The target is an acylphosphatase from Pseudomonadota: MSANANTIVTRHLVVRGLVQGVGYRWSMVQAAERLGVRGWVRNRRDGSVEALAAGEVDAVEALVRWARQGPAGARVDAVDVNEPNDMTAADDLPDSFTQRETA

The starting design is an 83-residue minibinder: HPPGAPSAEDIFEKYKNDPGFAKDLEELVEAILEDPGIDMDEAMPEIAKSELFKEGMELLFKYYTDAEVIETLKELYELFKAQ

Here is the predicted structure of the unmutated complex.
């Protein structure tokens, strides 16, 4: 039971740049698993990568920092970080971090 | 190559004695050979079961583009076959 430093947050990420076809999604899954972050990542048809990340605030912030870099094959131009909306609410998040189908 | 990037030989020396690594490597390389247009993001969840193999792959993706990762994996597989 963590009282003070370990607030649980959920963030919606949209990653723009040369970020599809470069190992970005699988690499994000590995980073999230190491950090204990739950959620998902998927390609979007507009060429961006979208993710929902939930976990302790420090862990989610670390995943966002990783997302700004990505794997070596990626060129990350921007990461838009927002609160989730109704479609991405955290109530049904899995216990792990996984890839989802392209949307 | 960026400074600190591991060669296939560096990866081999680190992982050569782990049977789970060897098994996952073989499965991935055989899948690549069967489908040269394979999407690594889609293949990895199905194939990569060994924690040490995931570690090695994450290291490769840190330093190499997808094409370079594929070439390194093929070289690494030849090293495993030769021992």
């Amino acid at each position: 039971m963590s009282a003070n430093a370990n607030t649980i947050v959920t963030r919606h990420l949209v990653v723009r740049g040369l970020v599809q076809g470069v190992g970005y999604r699988w690499s994000m899954v590995q980073a999230a698993e190491r950090l204990g972050v739950r959620g998902w990542v998927r390609n979007r048809r507009d060429g961006s990568v979208e993710a929902l990340a939930a976990g302790e605030v420090d862990a989610v912030e670390a995943l966002v920092r990783w997302a700004r870099q990505g794997p070596a094959g990626a060129r990350v131009d921007a990461v838009d970080v927002n609160e989730p909306n109704d479609m991405t609410a955290a109530d049904d998040l899995p216990d792990s971090f996984t890839q989802r189908e392209t949307a | 190559h960026p400074p600190g990037a591991p060669s296939a030989e560096d990866i081999f020396e680190k992982y050569k004695n782990d049977p789970g690594f060897a098994k996952d490597l073989e499965e991935l390389v055989e899948a690549i050979l069967e489908d040269p247009g394979i999407d690594m993001d889609e293949a990895m969840p199905e194939i990569a079961k060994s924690e040490l193999f995931k570690e090695g792959m994450e290291l490769l993706f840190k330093y190499y583009t997808d094409a370079e990762v594929i070439e390194t994996l093929k070289e690494l597989y030849e090293l495993f076959k030769a021992q």

The site on the target comprises a helix carrying Y24, R25, W26, S27, Q30, A31 and R34, the preceding loop from G21 to G23, a second loop from P71 to G73, and the strand residue Q99. It offers positive charges, an aromatic ring and accessible backbone. The binder faces it with helices 3 and 4, nearby loops and the start of helix 5.

All structures here are predicted, and every binding outcome is computed from them rather than measured. Each variant is compared with the parent sequence, meaning the best design so far. Mutations always refer to the binder.

There is reason to expect that E42->D/M44->Q makes binding to the target much weaker. In helix 3 of the parent sequence, E42 forms a salt bridge with target R25 and M44 rests against target W26. The variant has no reliably predicted pose. A polar amide may be a poor substitute for methionine beside the tryptophan, although the shortened acid could also contribute.

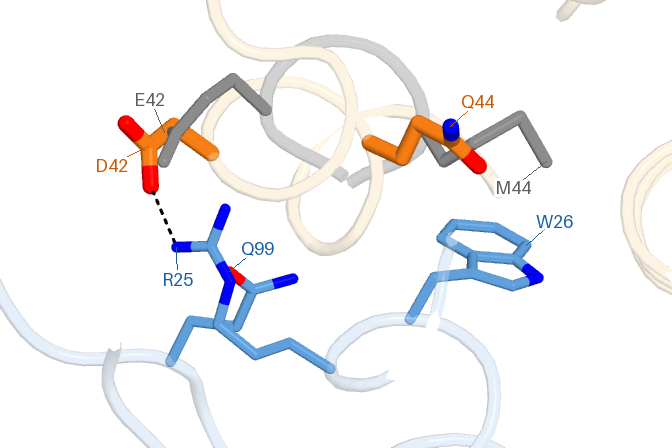
E42->D/M44->Q near target R25, W26 and Q99, with old side chains in gray, new ones in orange and target residues in blue. Each close-up shows one of several predicted models, with close polar atoms joined by dashes; the description keeps to bonds found in a majority of the models.

Applied to the parent sequence, D39->Y/P45->L is predicted to disfavor binding strongly. The binder's loop residue D39 pairs with target R25, while P45 in helix 3 lies against target W26. Both replacements add bulk, and tyrosine also removes a negative charge. The variant cannot be placed with confidence, so neither effect can be singled out.

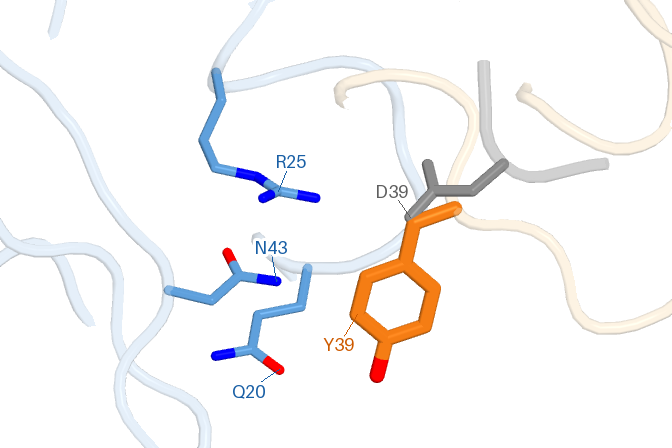
D39->Y beside target Q20, R25 and N43.

Swap in E34->K/P45->A and the design ends up a much weaker binder in the prediction. E34, in helix 2, has no steady contact with the target, and alanine trims the proline that meets target W26. No dependable pose emerges. The charge reversal might hinder approach to an arginine-bearing site or unsettle the binder itself, but the contacts do not explain the result.

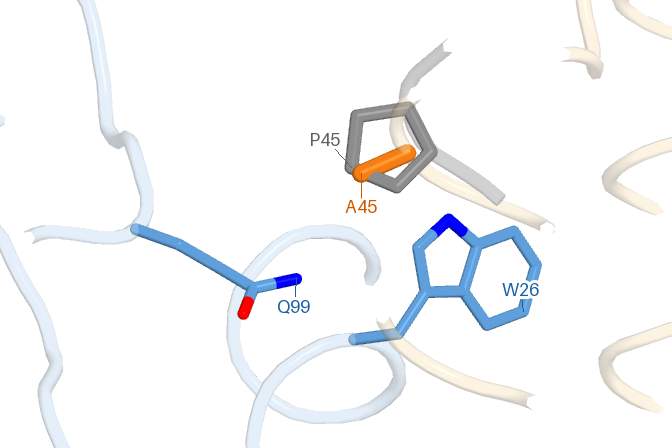
P45->A, overlaid on the parent pose, with target W26 and Q99.

M57->H/T65->N can be expected to make binding much weaker. In the parent sequence, M57 of helix 4 presses on target W26, and the loop residue T65 sits against target G73. The variant's placement is uncertain. Histidine is more rigid and polar than methionine and plausibly fits the tryptophan less well, though asparagine may share the blame.

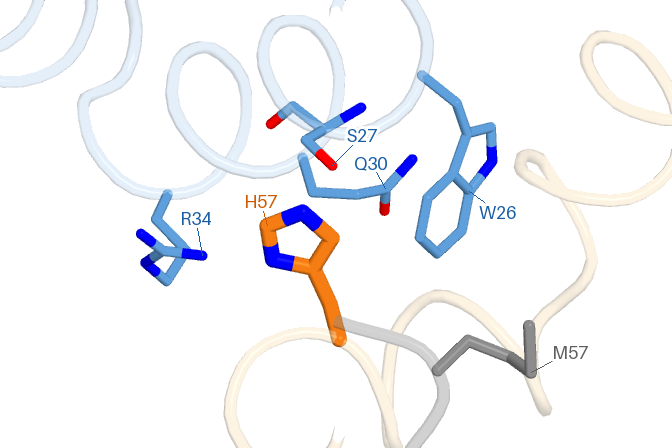
M57->H, overlaid on the parent pose, with target W26, S27, Q30 and R34.

In the parent sequence, D41->S/F61->T strongly disfavors modelled binding. D41, in helix 3, lies against target G23 and R25, forms a salt bridge with R25 and hydrogen bonds to the backbone of R25 and W26. Its own backbone bonds to target Q99. F61, in helix 4, covers target G23 and W26 and makes a backbone hydrogen bond with target A72. Removing the charge and the ring together probably explains why no convincing complex is found.

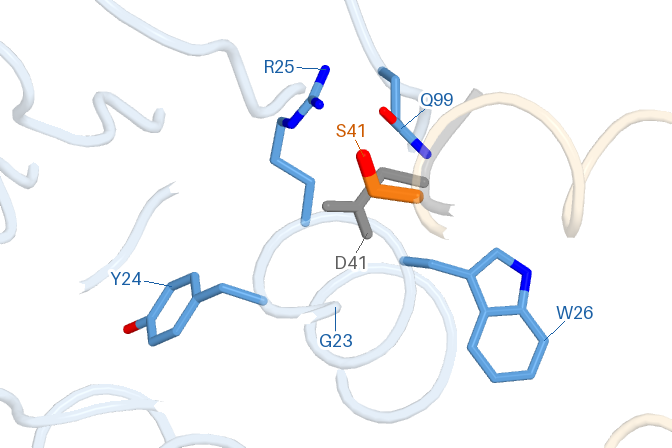
D41->S, overlaid on the parent pose, with target G23 to W26 and Q99.

Swap in F61->I/T65->G and predicted binding ends up far weaker. I61 keeps the backbone bond to target A72 and still meets W26, but touches S27 in place of G23. G65 only grazes target G73, and binder D41 loses its hydrogen bond to the target's R25 backbone. The smaller residues appear to loosen the fit beyond their own positions.

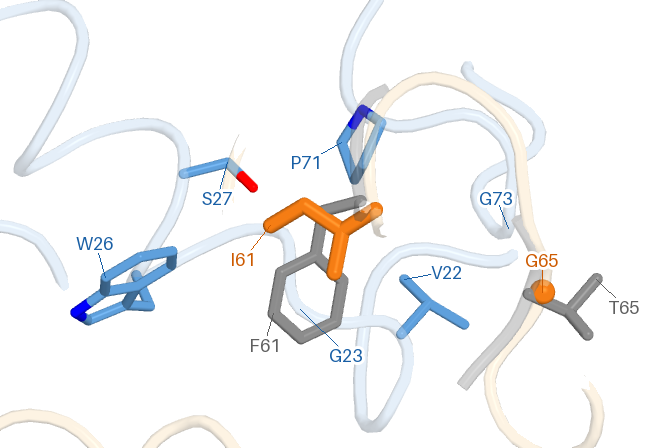
F61->I/T65->G with target G23, W26, S27 and G73.

There is reason to expect that D41->F/Y64->F weakens binding greatly. The binder's loop residue Y64 only brushes target A72 and G73, whereas D41 is closely engaged with the start of the target helix. A phenyl ring can reproduce neither the aspartate's side-chain hydrogen bonds nor its salt bridge, which makes position 41 the likelier cause. The variant yields no trustworthy pose to check this against.

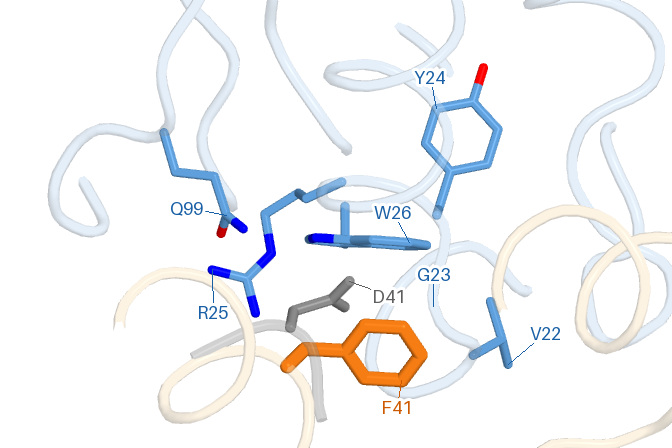
D41->F, overlaid on the parent pose, with target V22 to W26 and Q99.

Applied to the parent sequence, D66->Q/I70->T favors predicted binding. Both positions lie in helix 5. D66 rests on target V22, while Q66 lightly touches G21, V22 and G23; position 70 has no steady target contact in either form. A longer, neutral amide may suit this loop better than an acid, although such light contacts do not establish the cause. This variant becomes the parent sequence.

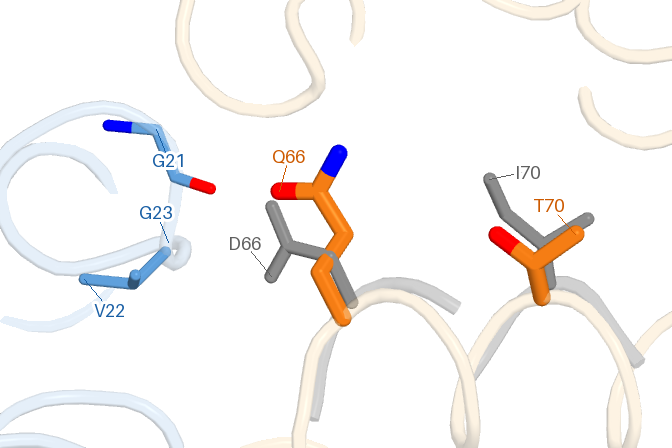
D66->Q/I70->T with target G21, V22 and G23.

Swap in P45->A/L52->G and the design ends up a stronger binder in the model. A45 only skims target W26 and Q99, and position 52 in helix 4 makes no steady target contact before or after. Elsewhere, binder D41 gains packing against target W26, and binder F61 and Q66 against target V22, suggesting that the helices settle more closely. Alanine at 45 is evidently acceptable here, which casts suspicion on E34->K in the earlier pairing. Both mutations are carried forward.

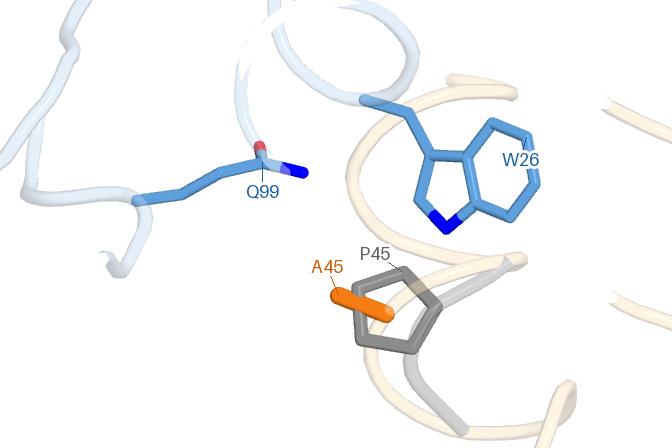
P45->A beside target W26 and Q99.

E42->V/T70->I can be expected to make binding stronger. Valine gives up the salt bridge to target R25 and has only glancing contact with R25 and Q99. Position 70 returns to isoleucine, still without steady target contact, and binder Q66 gains a hydrogen bond to the backbone of target G21. The acid at 42 seems dispensable, perhaps because binder D39 and D41 already pair with the same arginine. The parent sequence takes on both mutations.

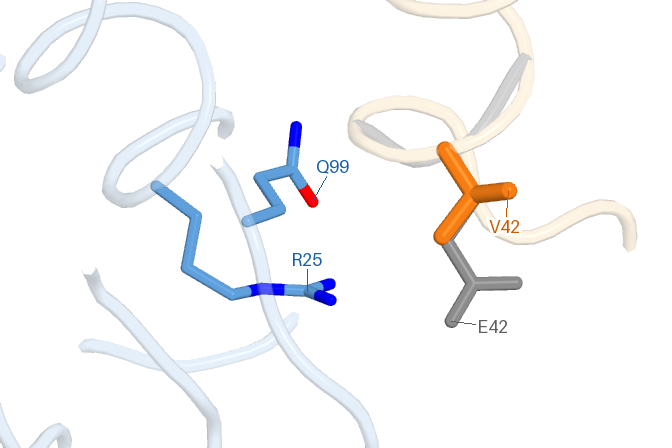
E42->V beside target R25 and Q99.

Applied to this parent sequence, A45->I/F61->I is computed to disfavor binding heavily. I45 reaches target W26, V29 and Q99, but I61 retains only W26 and P71, losing G23 and the backbone bond to A72. Binder D41 also loses its bond to target Q99, and binder K54 leaves target W26. Added bulk at 45 may displace its neighbors, and its extra packing does not make up for the losses.

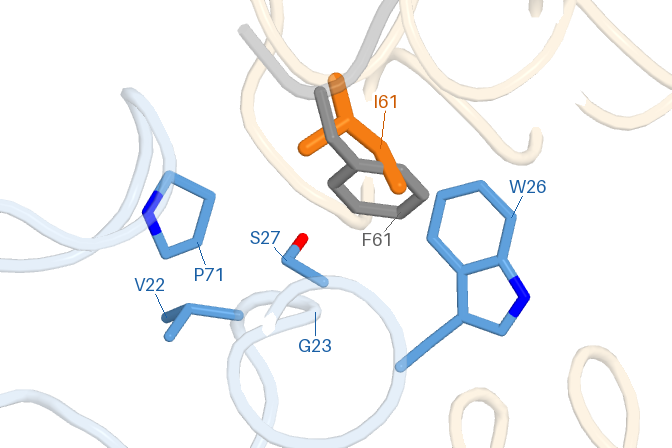
F61->I with target V22, G23, W26, S27 and P71.

Swap in D41->K/K54->I and expected binding ends up much weaker. In the parent sequence, D41 now hydrogen bonds to the backbone of target Y24, R25 and W26, and K54 in helix 4 leans on W26. The first turn of a helix exposes backbone NH groups that welcome a carboxylate. Lysine at 41 cannot accept those bonds and brings positive charge toward target R25, a likely reason that no reliable pose is obtained.

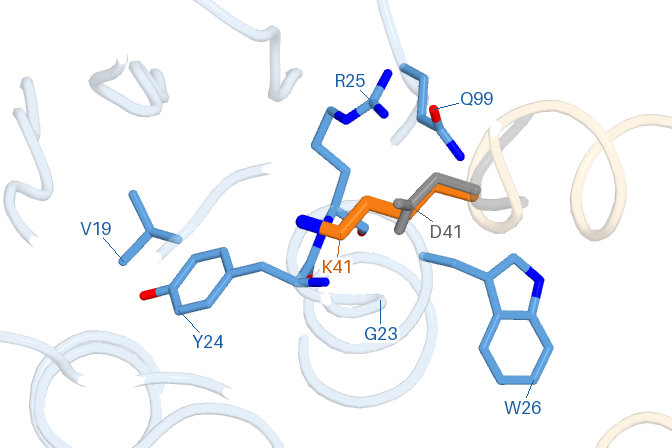
D41->K, overlaid on the parent pose, with target V19, G23 to W26 and Q99.

There is reason to expect that D41->L/Q66->D makes binding far weaker. Leucine resembles aspartate in shape but lacks its polar chemistry. Aspartate at 66 shortens and charges a side chain that, in the parent sequence, bonds to the backbone of target G21 and G23. The variant has no well-defined placement. Since the starting design docks with D66, leucine is the stronger suspect.

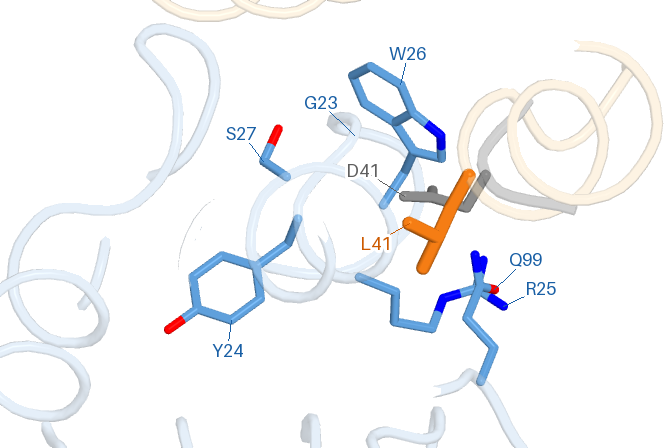
D41->L, overlaid on the parent pose, with target G23 to S27 and Q99.

Applied to the parent sequence, K23->E/Q66->M is predicted to be roughly binding-neutral. Binder position 23, in helix 2, has no steady target contact with either charge. M66 keeps the packing on target V22 while giving up the hydrogen bonds to G21 and G23. A long, uncharged side chain may therefore matter more here than the bonds themselves. The parent sequence is retained.

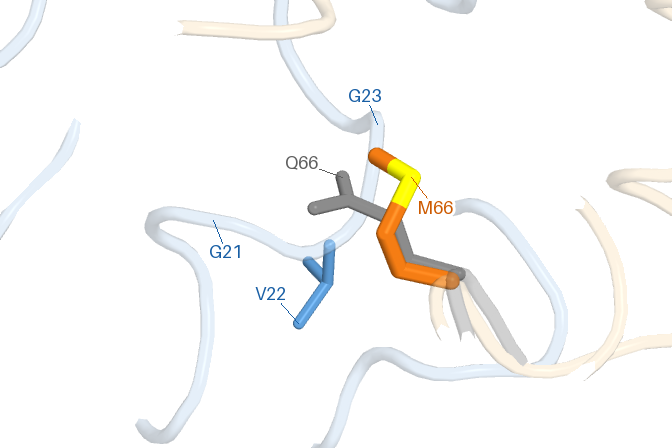
Q66->M beside target G21, V22 and G23.

Swap in D39->N/F61->M and the design ends up a much weaker binder by computation. N39 holds target R25 by a hydrogen bond instead of a salt bridge. M61 keeps target G23 and the A72 backbone bond but loses W26 and P71. In addition, binder D41 releases the backbone of target Y24, and binder Q66 loses its bond to target G21 and its packing on V22. Reduced charge pairing and poorer packing may both contribute.

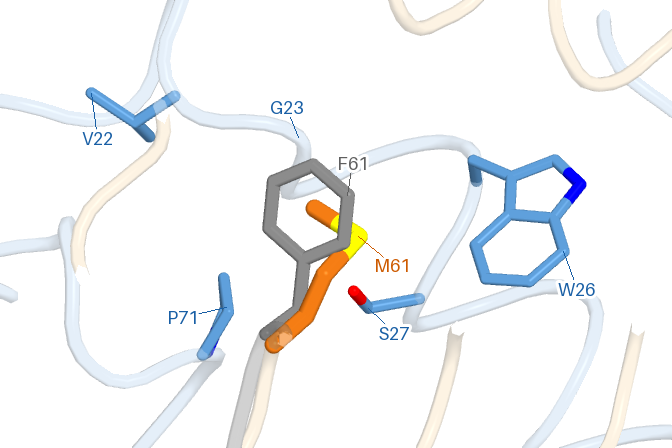
F61->M with target V22, G23, W26, S27 and P71.

D41->Q/F61->Y can be expected to weaken binding sharply. Glutamine can form hydrogen bonds, but it is longer than aspartate and has no charge to offer target R25. Tyrosine keeps the ring while adding a hydroxyl where F61 fits among target G23, W26 and P71. Without a credible pose, the costs of these seemingly mild changes cannot be separated.

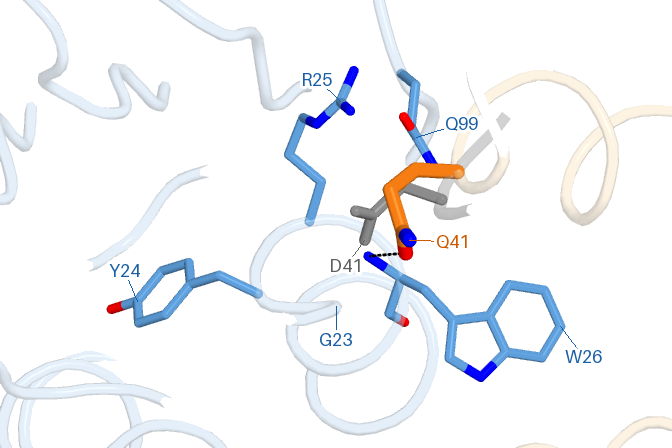
D41->Q with target G23 to W26 and Q99.

In the parent sequence, K54->Q/M57->H strongly disfavors predicted binding. K54 and M57 lie a turn apart on helix 4, and both lay flexible side chains against target W26. The variant's position on the target is unresolved, as with the earlier histidine at 57. This suggests that the tryptophan prefers a pliable, nonpolar neighbor there, although neither variant isolates that mutation.

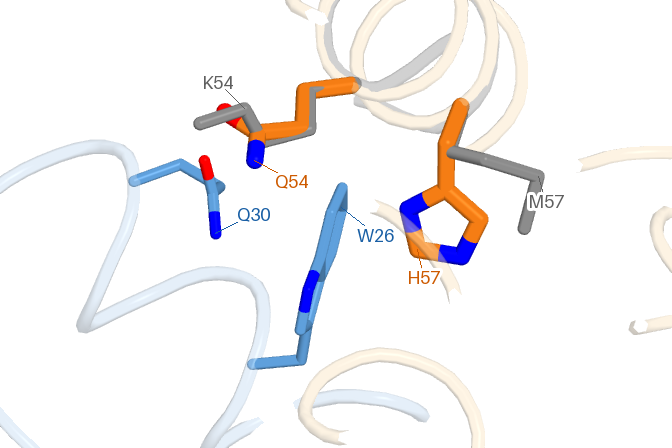
K54->Q/M57->H, overlaid on the parent pose, with target W26 and Q30.

Swap in M57->V/F61->L and modelled binding ends up far weaker. V57 scarcely reaches target W26. L61 preserves the backbone bond to target A72 but none of the packing on G23, W26 and P71, and binder D41 loses its bond to target Y24. Both replacements are hydrophobic, so reach and shape appear to matter as well as nonpolar character.

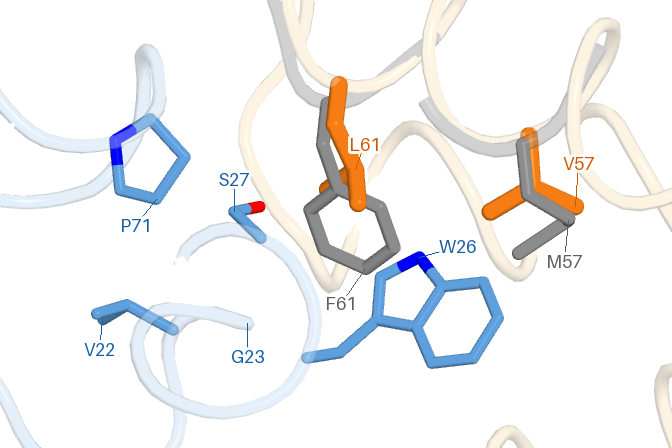
M57->V/F61->L with target V22, G23, W26, S27 and P71.

There is reason to expect that F61->M/K62->T makes binding weaker. Here M61 retains the phenylalanine's contacts with target G23, W26, P71 and A72, and position 62 in helix 4 just grazes A72 either way. Binder D41 again loses its bond to target Y24. The contacts explain this only in part; a flexible methionine may brace the interface less firmly than a flat ring. The parent sequence stays unchanged.

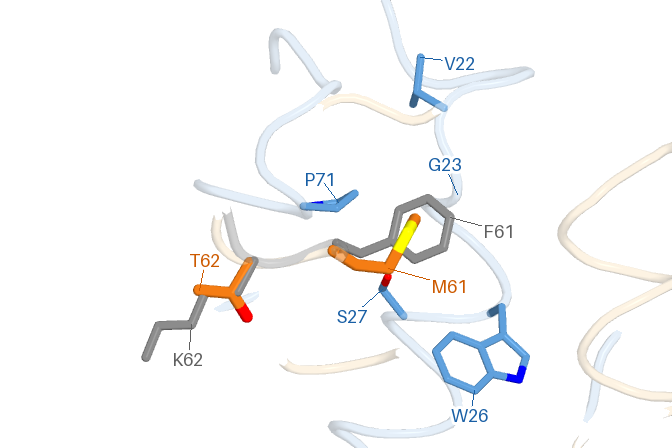
F61->M/K62->T with target V22, G23, W26, S27 and P71.

The best design overall carries E42->V/P45->A/L52->G/D66->Q relative to the start. It is predicted to bind far better than the starting design, and its interface is modelled with confidence.

Its sequence is: HPPGAPSAEDIFEKYKNDPGFAKDLEELVEAILEDPGIDMDVAMAEIAKSEGFKEGMELLFKYYTQAEVIETLKELYELFKAQ

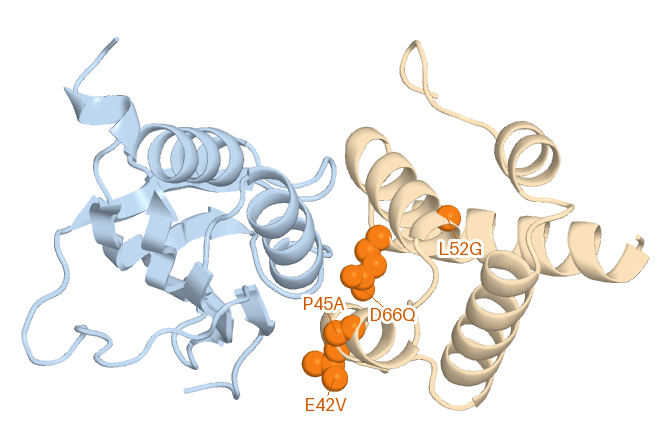
The final complex, with the target in pale blue, the binder in pale orange and side chains that differ from the start as orange spheres.

The predictions favor a binder that caps the start of the target helix and surrounds target W26. Aspartate at binder position 41 supplies the cap, bonding to the backbone of target Y24, R25 and W26 and sharing R25 with binder D39. Phenylalanine at 61 spans target G23, W26 and P71 while its backbone bonds to A72. The binder's long M44, K54, M57 and E58 side chains complete the packing around the tryptophan, with E58 also pairing with target R34. At the edge, binder T65 rests on target G73, and a long, neutral residue at 66, glutamine or methionine, suits target V22.

The favored design also has small residues at binder positions 45 and 52 and does without an acid at 42. The predictions argue against replacing the binder's D41 or F61, removing the charge at 39, adding bulk at 45, or trading the methionines at 44 and 57 for polar or shorter residues. Because every variant changes two positions, each of these preferences remains an inference from paired mutations.